# Editing an antibody against a Bifidobacterium DUF2442 protein

The target is a DUF2442 domain-containing protein from Bifidobacterium, possibly a single domain of it. The site spans strands, loops and helices, where acidic side chains border a hydrophobic patch.

Target sequence: MIEINGIMYASNPTPEIKVTAARTTGDHILLVTFSTGETRLVDATEWYDSPAFRPLQDEDVFENFEIDHGVLTWENGDVDISPTYLYDHSYEYSTIR

Starting antibody Fv: VH: QVQLQESGPGLVKPSETLSLTCTVSGFSIENYGVHWVRQAPGKGLEWLGVILLVVITGYNTPFTSRLTISVDTSKNQFSLKLSSVTAADTAVYYCARGQNLGLAHWGQGTLVTVSS VL: EIVLTQSPDFQSVTPKEKVTITCRASQSIGSKLHWYQQKPDQSPKLLIKHASTLESGIPSRFSGSGSGTDFTLTINSLEAEDAATYYCQQRGLLWLTFGQGTKLEIK

Here is the predicted structure of the unmutated complex.
Amino acid sequence: MIEINGIMYASNPTPEIKVTAARTTGDHILLVTFSTGETRLVDATEWYDSPAFRPLQDEDVFENFEIDHGVLTWENGDVDISPTYLYDHSYEYSTIR
Amino acid sequence: QVQLQESGPGLVKPSETLSLTCTVSGFSIENYGVHWVRQAPGKGLEWLGVILLVVITGYNTPFTSRLTISVDTSKNQFSLKLSSVTAADTAVYYCARGQNLGLAHWGQGTLVTVSS
Amino acid sequence: EIVLTQSPDFQSVTPKEKVTITCRASQSIGSKLHWYQQKPDQSPKLLIKHASTLESGIPSRFSGSGSGTDFTLTINSLEAEDAATYYCQQRGLLWLTFGQGTKLEIK
Repeated sequence: MIEINGIMYASNPTPEIKVTAARTTGDHILLVTFSTGETRLVDATEWYDSPAFRPLQDEDVFENFEIDHGVLTWENGDVDISPTYLYDHSYEYSTIR
Repeated sequence: QVQLQESGPGLVKPSETLSLTCTVSGFSIENYGVHWVRQAPGKGLEWLGVILLVVITGYNTPFTSRLTISVDTSKNQFSLKLSSVTAADTAVYYCARGQNLGLAHWGQGTLVTVSS
Repeated sequence: EIVLTQSPDFQSVTPKEKVTITCRASQSIGSKLHWYQQKPDQSPKLLIKHASTLESGIPSRFSGSGSGTDFTLTINSLEAEDAATYYCQQRGLLWLTFGQGTKLEIK
């Protein structure tokens, strides 16, 4: 918030990253669309060294995700991943020409 | 029943383009990756590439300049095109579906011979 | 790039004996290693997934072990039908690597 001539203006803050859409494969790969407008690849197998994410090794659990207020969640919210972390550990990809 | 079947010409002339089709059934092609693997006579398995989610491709490094993998969703068909072939490209070509980072379902394979 | 090196390349084996095949990864891959059997003129067949989990329908004489860089496929009581070439395999996001193969023949 900045003030000019008695009028308050919003500063131009960096937008918070959110997940807007996600798809998965049977290979523990997510295709995630972010609030930035970008769609990126995520390799969920990179998470499985952490005990919190080990339940996702089960394909049925992994495929049964929800997007809750811009956050990917599993197991009724018991497992989640920050959108910023997800974005920072995602990959660009080439599409079929 | 998950099924994959390769088809295409068995003989291709040097310098031409090898073109193969993999026809699939028993799964949604939007939800799985399809890989191409080849095997020269008497040799080991050589991974060529993958197409994921019908739009995302990955190719083995030696083939990036010659290989195109594509899909026709209306026909449940995946295609492989390998340009500028030589005798070294003589092999049995397989398509296979990925699952849990492995290749659980394979086609029968089709032999392609590159010869004048 | 991850290179998978199998040992031995070839082994002549006697029925009913225990056979061990190894696969070594050039860097750690956790437990993300798979084993295949290929008989002459046939497609490869997935035997073991994730280093140690038997694929459905595979006889219990097959087992797998290992993690990190060193992996082993074991056939506990070899049968004549087990004469084949065996491959290990690992996979990343958009790439996949096979070992060079281990051929087993019956004496």

All structures and binding effects here are predicted; none has been measured. Binder residues are marked VH or VL and numbered sequentially along each chain. Each mutant is compared with the baseline, the best design so far.

## VH Gly98Lys

Q: Could VH Gly98Lys boost affinity for the target?

A: No, binding likely stays level, so the baseline stands. In CDR-H3, glycine only grazes target Asp27, whereas lysine lies against it and forms a salt bridge. Hydrogen bonds to target Glu59 appear, but others to target Asp27 and His28 vanish, which may cancel the gain.

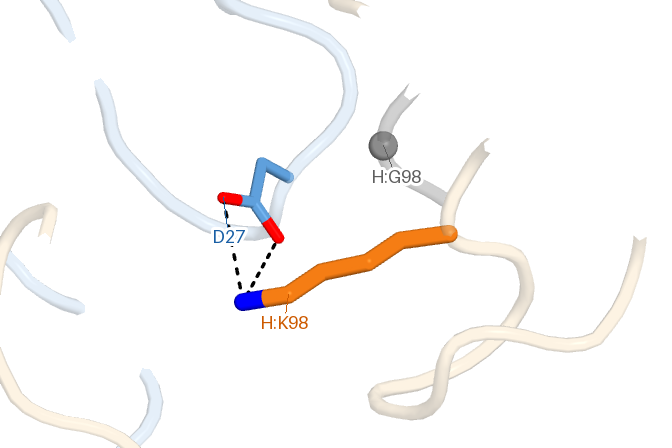
VH Gly98Lys beside target Asp27, with the old side chain gray, the new one orange and the target blue. Each close-up shows one of several predicted models, with close polar atoms joined by dashes; the text follows the consensus of the predictions, so the two can differ.

## VH Leu101Met

Q: Would VH Leu101Met hurt how the binder sticks?

A: No, it likely has no real effect, and leucine stays. Both side chains rest against target Asp27 and Thr45, and the CDR-H3 backbone keeps its hydrogen bond to that aspartate. Flexible methionine also reaches target Ile29, with no evident benefit.

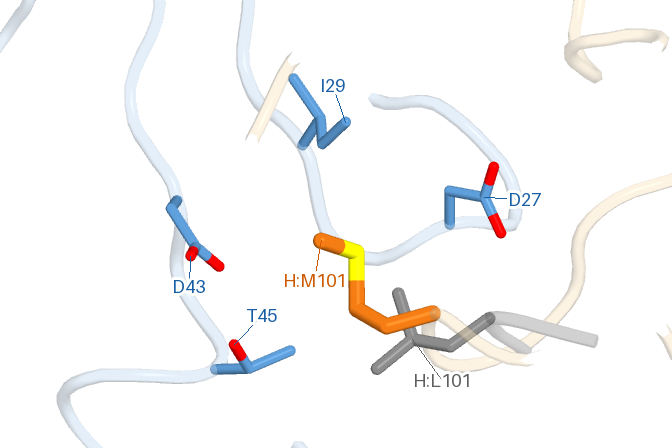
VH Leu101Met with target Asp27, Ile29, Asp43 and Thr45.

## VH Asn31Gln, Leu53Tyr and Ile56Pro

Q: Is binding enhanced by VH Asn31Gln, Leu53Tyr and Ile56Pro?

A: No, predicted binding is diminished. In the baseline, VH Asn31 bonds backbone to backbone with target Gly26, VH Leu53 meets target Thr25 and Leu31, and VH Ile56 covers target Leu31, Leu41 and Tyr93. Proline might distort CDR-H2, but the mutant cannot be placed reliably, so the cause stays open.

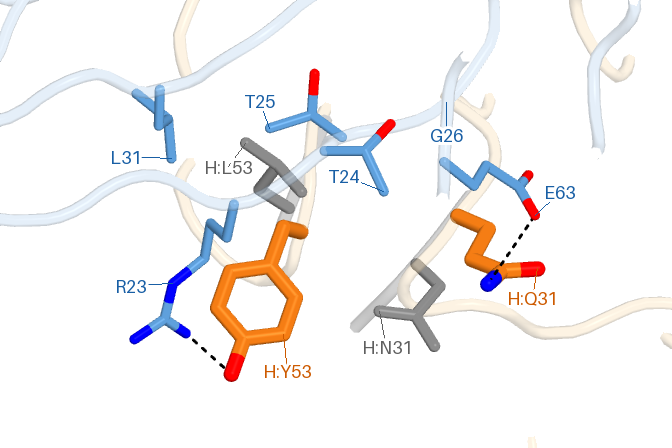
VH Leu53Tyr and Asn31Gln near target Arg23, Thr25, Gly26 and Leu31.

## VH Gly58Asn

Q: Would VH Gly58Asn compromise the binder's hold?

A: Unlikely; the hold probably stays the same. Neither residue makes lasting contact with the target from this CDR-H2 position, and the baseline keeps glycine.

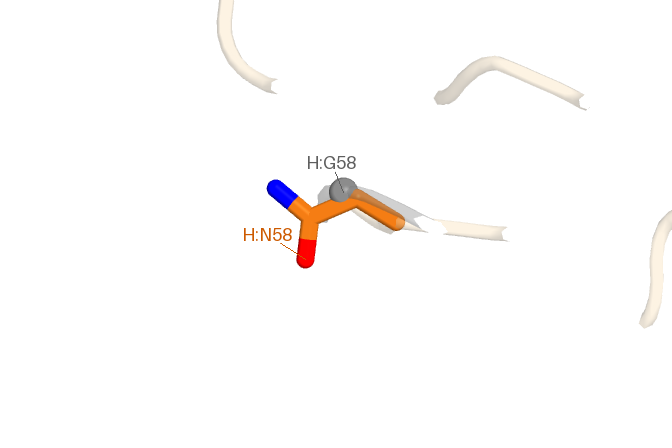
VH Gly58Asn, with no target residue close enough to draw.

## VH Asn31Asp, Gly98Glu and Gln99Asp

Q: Is it true, as a colleague thinks, that VH Asn31Asp, Gly98Glu and Gln99Asp weaken binding?

A: Yes, the prediction agrees. The original residues sit by target Gly26 and Asp27, with the VH Gln99 backbone bonding to the aspartate. Adding acids here plausibly causes repulsion, though there is no dependable model of the complex to show it.

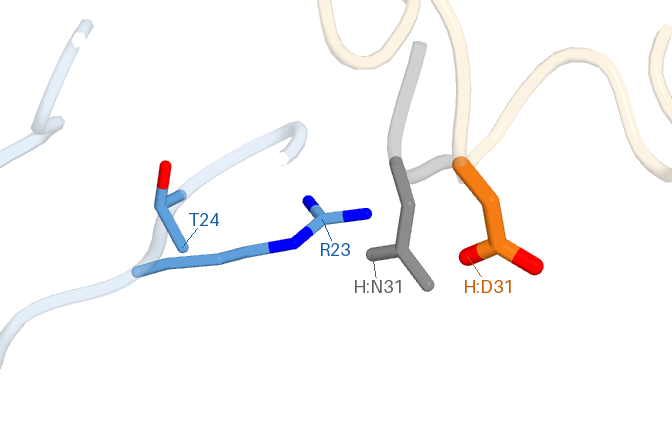
VH Asn31Asp near target Arg23 and Thr24.

## VH Gly98Asn, VH Asn100Tyr and VL Arg91Tyr

Q: Could VH Gly98Asn, VH Asn100Tyr and VL Arg91Tyr boost affinity?

A: No, they likely reduce it sharply. In the baseline, VH Gly98 lies near target Asp27, VL Arg91 forms a salt bridge with it, and VH Asn100 hydrogen-bonds to target Gly26, Asp27 and His28. Lost charge and added bulk may both matter, but how the mutant sits is uncertain.

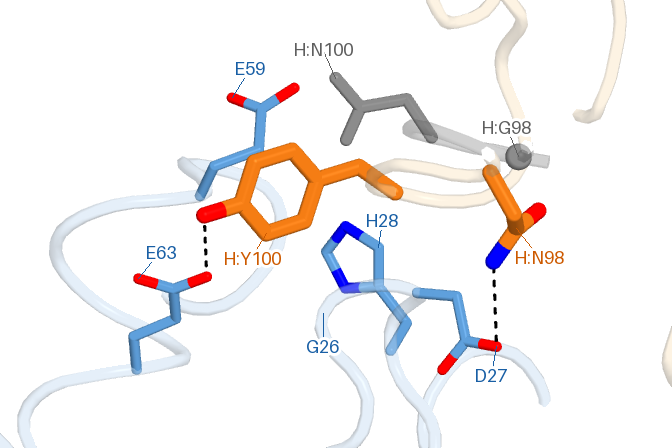
VH Asn100Tyr and Gly98Asn near target Gly26, Asp27, His28 and Glu59.

## VH Leu101Val, VL Leu93Val and VL Leu94Trp

Q: Would VH Leu101Val, VL Leu93Val and VL Leu94Trp hurt binding?

A: No, little change is expected, and the baseline stands. The shorter valines give up packing, VH Val101 against target Asp27 and VL Val93 against target Ile29. VL Trp94 keeps target Leu41 and adds target Tyr93. Elsewhere, VL Arg91 gains a salt bridge to target Asp43 while CDR-H3 loses some hydrogen bonds to target Asp27. The trades seem to balance.

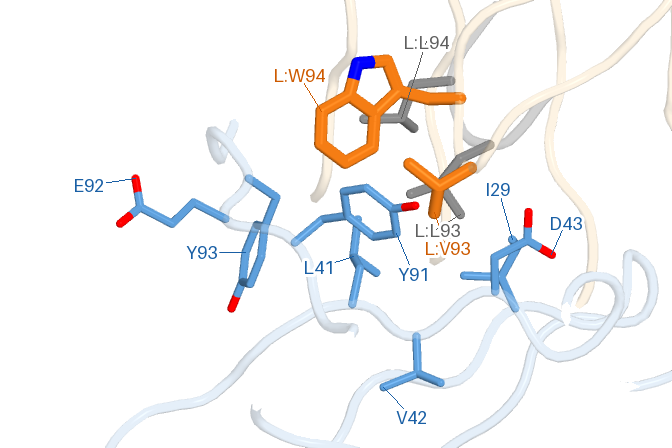
VL Leu93Val and Leu94Trp with target Ile29, Leu41, Asp43, Tyr91 and Tyr93.

## VH Val54Gln, VH Gln99Lys and VL Lys32Asp

Q: Is binding enhanced by VH Val54Gln, VH Gln99Lys and VL Lys32Asp?

A: No, it is predicted to weaken. Beforehand, VH Val54 has no stable partner, the VH Gln99 backbone bonds to target Asp27, and VL Lys32 brushes target Thr45. The mutant has no trustworthy bound arrangement, so contacts cannot explain the loss.

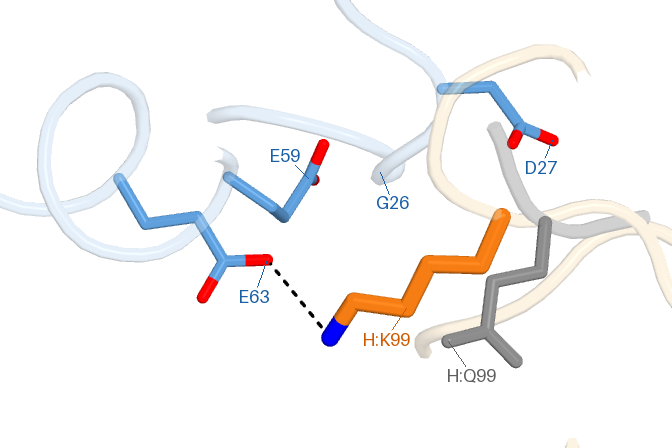
VH Gln99Lys near target Gly26, Asp27, Glu59 and Glu63.

## VH Leu53Trp, Ile56Lys and Asn100Tyr

Q: Would VH Leu53Trp, Ile56Lys and Asn100Tyr compromise the hold?

A: Yes, likely severely. Lysine puts a charge where isoleucine covers target Leu31, Leu41 and Tyr93, and large rings replace residues fitted along target Thr25 to His28. Either could be costly, but the mutant's placement is too uncertain to tell.

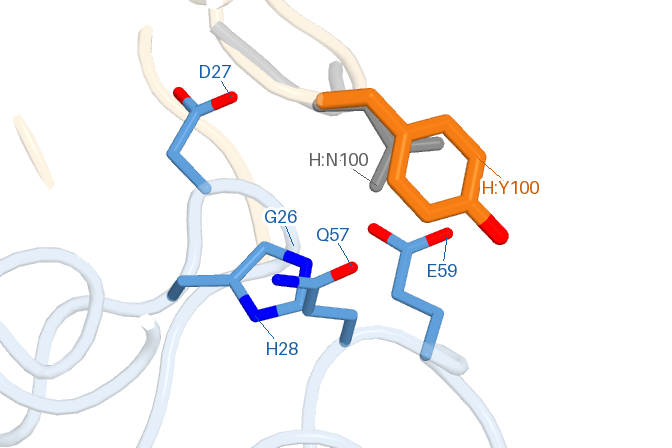
VH Asn100Tyr, overlaid on the baseline's pose, near target Gly26, Asp27, His28 and Glu59.

## VH Tyr32Asn, VL His50Asn and VL Gly92Asn

Q: Is my colleague right that VH Tyr32Asn, VL His50Asn and VL Gly92Asn weaken binding?

A: No, predicted binding is stronger, and all three enter the baseline. VH Asn32 trades tyrosine's packing on target Gly26 for a light touch there and at target Thr25. VL Asn50 and Asn92 just reach target Gln57 and Asp43, respectively, where their predecessors make no lasting contact.

Elsewhere, VL Leu93 leaves target Ile29 and, with VL Trp95, settles against target Ile96, while VH Asn100 loses hydrogen bonds to target Asp27 and His28. The new hydrophobic packing may help, but this mutant alone cannot divide the credit.

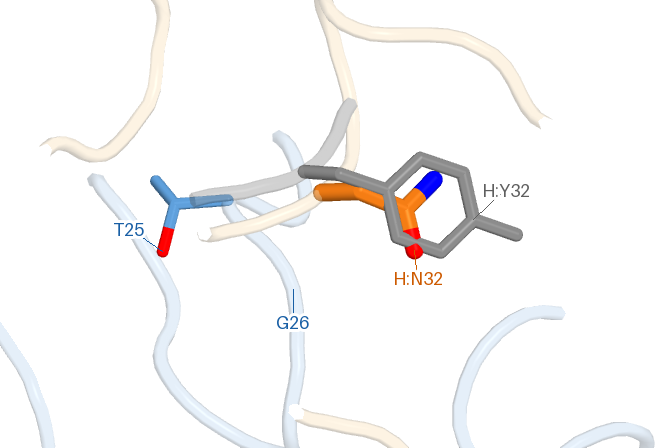
VH Tyr32Asn beside target Thr25 and Gly26.

## VH Asn31Tyr

Q: Could VH Asn31Tyr boost affinity?

A: No, it likely reduces it. This CDR-H1 asparagine now hydrogen-bonds to target Arg23 and, backbone to backbone, Gly26. Tyrosine instead leans on target Thr24, and neighboring VH Glu30 loses its bond to target Arg23. VH Asn100 regains bonds to target Asp27 and His28, apparently not enough to compensate.

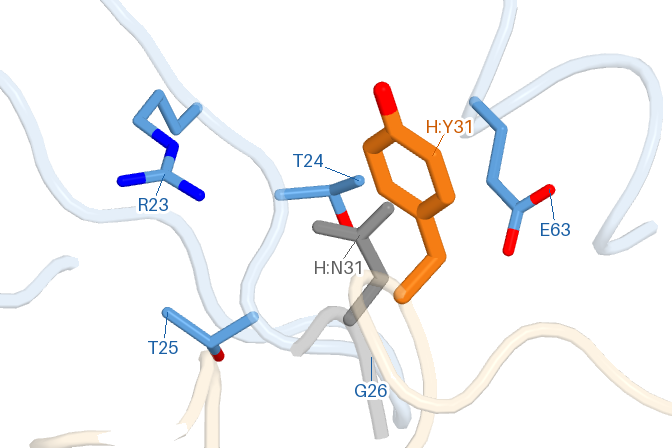
VH Asn31Tyr with target Arg23, Thr24 and Gly26.

## VH Asn32Arg, Leu52Val and Asn100Asp

Q: Would VH Asn32Arg, Leu52Val and Asn100Asp hurt binding?

A: Yes, they are predicted to hurt. VH Arg32 reaches target Glu59 and forms a salt bridge with target Glu63. However, VH Val52 loses leucine's contact with target Ile29, VH Ile56 leaves target Leu41, and VH Asp100, though bonded to target His28, brings negative charge close to target Glu59. Repulsion and thinner packing may outweigh the new bridge.

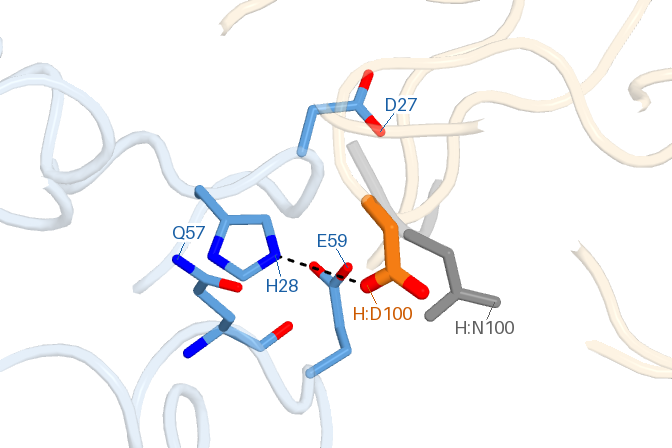
VH Asn100Asp with target Asp27, His28, Gln57 and Glu59.

## VL Asn50His

Q: Is binding enhanced by VL Asn50His?

A: No, computed binding is diminished. Restoring histidine in CDR-L2 removes the faint contact with target Gln57, although contacts with target His28 and Ile29 return elsewhere. This reversal isolates VL Asn50 as a contributor to the earlier gain, even if such a light touch hardly explains why.

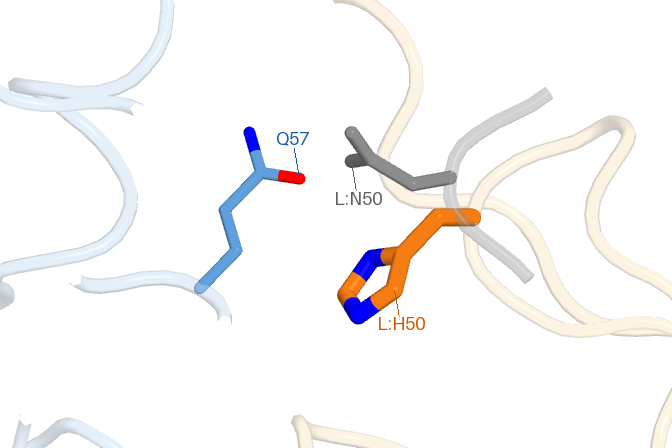
VL Asn50His near target Gln57.

## VH Asn32Ser, VL Ser31Arg and VL Leu94Val

Q: Would VH Asn32Ser, VL Ser31Arg and VL Leu94Val compromise the hold?

A: Yes, they likely loosen it. VH Ser32 gains a backbone bond to target Thr25, VL Arg31 skims target Asp49 as serine does, and VL Val94 keeps leucine's contact with target Ile96. These contacts do not account for the decline.

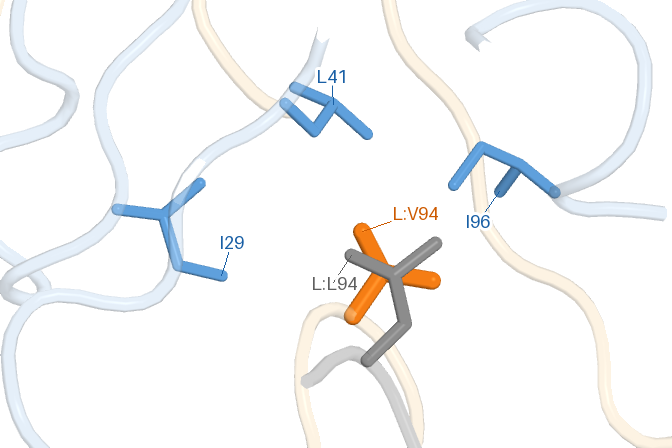
VL Leu94Val with target Ile29, Leu41 and Ile96.

## VH Leu53Gln, VL Asn92Arg and VL Leu93Arg

Q: Do VH Leu53Gln, VL Asn92Arg and VL Leu93Arg weaken binding, as my colleague thinks?

A: Yes, that is the prediction. VH Gln53 hydrogen-bonds to target Arg23 and Thr24 but gives up target Leu31. VL Arg92 forms a salt bridge with target Asp49, while VL Arg93 and Trp95 lose target Ile96. The binder also shifts, and the new polar contacts seem a poor exchange for hydrophobic ones.

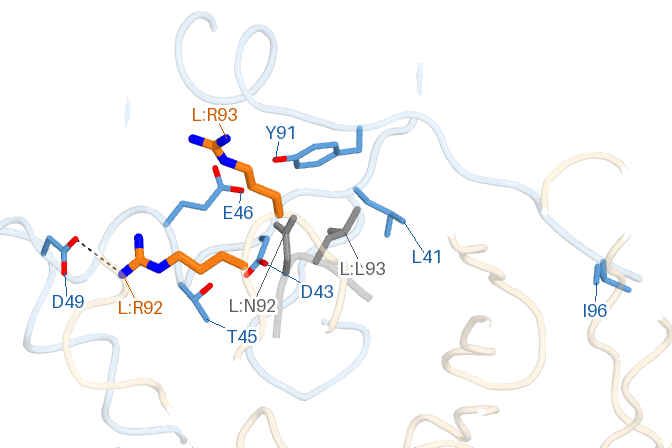
VL Leu93Arg and Asn92Arg with target Asp43, Glu46, Asp49, Tyr91 and Ile96.

## VH Ile56Thr

Q: Could VH Ile56Thr boost affinity?

A: No, it likely causes a large drop. Isoleucine nestles against target Leu31, Leu41 and Tyr93. Smaller, polar threonine loses the first and scarcely reaches the others, and VL Leu93 slips off target Ile96. As a lone edit, it strongly suggests that this patch needs hydrophobic cover.

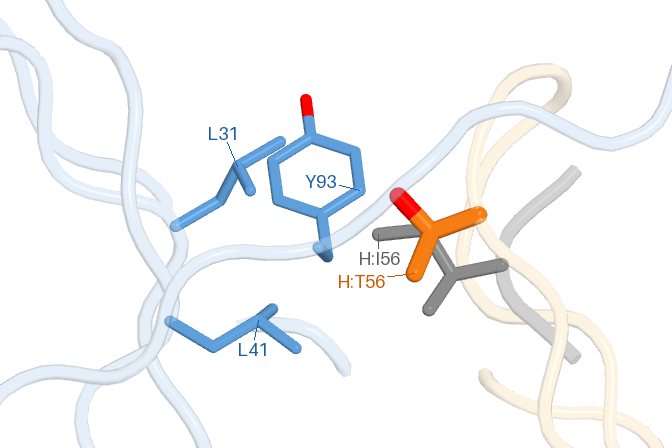
VH Ile56Thr with target Leu31, Leu41 and Tyr93.

## VH Ile56Trp, VH Gly98Asn and VL Leu93His

Q: Would VH Ile56Trp, VH Gly98Asn and VL Leu93His hurt binding?

A: Yes, they are predicted to hurt badly. VH Trp56 keeps target Leu41 and Tyr93 but loses target Leu31, as does VH Leu53. VH Asn98 sits closer to target Asp27 than glycine does. VL His93 hydrogen-bonds to target Glu46 and Tyr91 but abandons target Ile96. Poorer hydrophobic fit is plausible, though no single edit can be blamed.

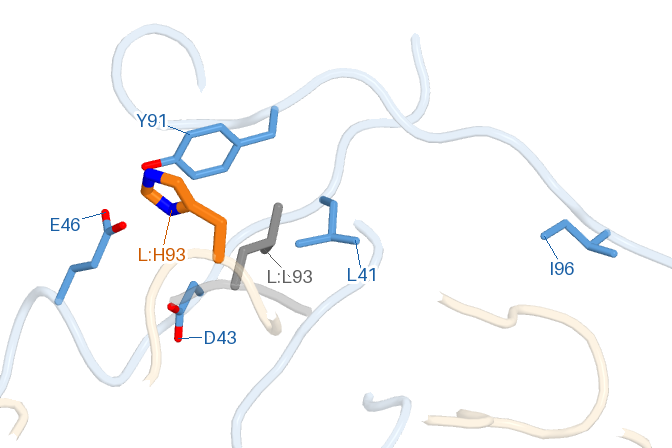
VL Leu93His with target Asp43, Glu46, Tyr91 and Ile96.

## VH Gly98Ile

Q: Is binding enhanced by VH Gly98Ile?

A: Yes, predicted binding is enhanced, and the edit joins the baseline. Isoleucine presses against target Asp27, which glycine hardly reaches. VH Leu52 also closes on that aspartate and VH Asn100 on target Glu59, although some packing on target Leu31 and Ile96 is lost. Lysine reaches the same aspartate without benefit in the starting design, so isoleucine's compact, branched shape may matter more than contact alone.

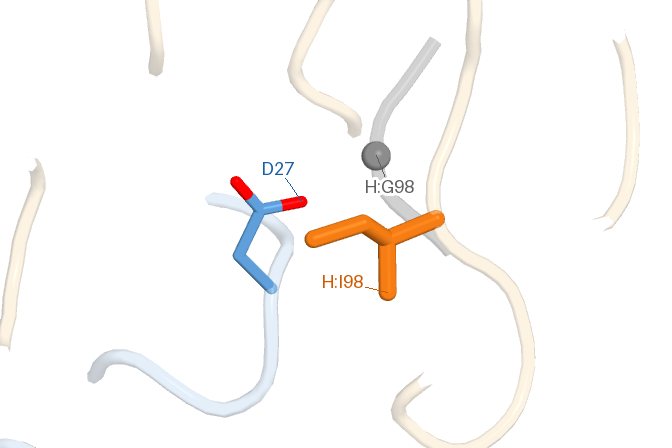
VH Gly98Ile beside target Asp27.

## The final design

The best design carries VH Tyr32Asn, VH Gly98Ile, VL His50Asn and VL Gly92Asn. It is predicted to bind far better than the start, with moderate confidence in the modelled interface.

Final sequence: VH: QVQLQESGPGLVKPSETLSLTCTVSGFSIENNGVHWVRQAPGKGLEWLGVILLVVITGYNTPFTSRLTISVDTSKNQFSLKLSSVTAADTAVYYCARIQNLGLAHWGQGTLVTVSS VL: EIVLTQSPDFQSVTPKEKVTITCRASQSIGSKLHWYQQKPDQSPKLLIKNASTLESGIPSRFSGSGSGTDFTLTINSLEAEDAATYYCQQRNLLWLTFGQGTKLEIK

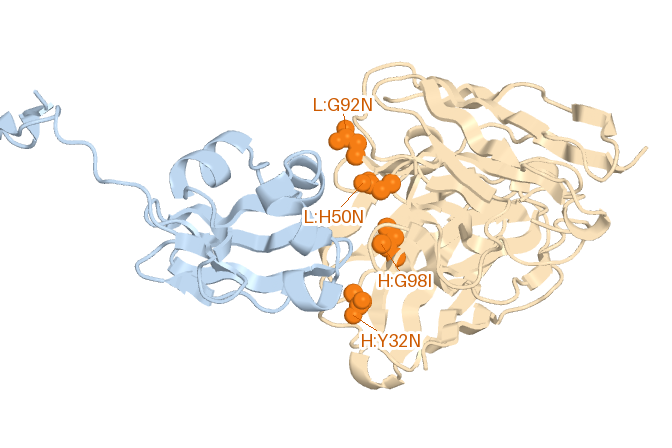
The final complex, with the target pale blue, the binder pale orange and side chains that differ from the start as orange spheres.

## What this target wants

The predictions favor aliphatic side chains in CDR-H2, above all VH Ile56 against target Leu41 and Tyr93, with VH Leu52 and Leu53 around target Thr25. In CDR-L3, VL Leu93 covers target Asp43 and Tyr91.

Target Asp27 is best served by mixed surroundings: packing from VH Ile98 and Leu52, and hydrogen bonds from VH His35 and VL Arg91. Target Glu59 pairs with VH Arg97 and Asn100. Small, polar asparagine is preferred over the rings tried at VH 31, facing target Arg23 and Gly26, and at VL 50. VH 58 and 101 tolerate the modest changes tried.

The predictions argue most directly against a small polar residue at VH 56. Combined edits also caution against acids in CDR-H3, tyrosine at VH 100, and swapping hydrophobic packing for polar contacts. Even on this acidic surface, an extra salt bridge does not ensure better predicted binding.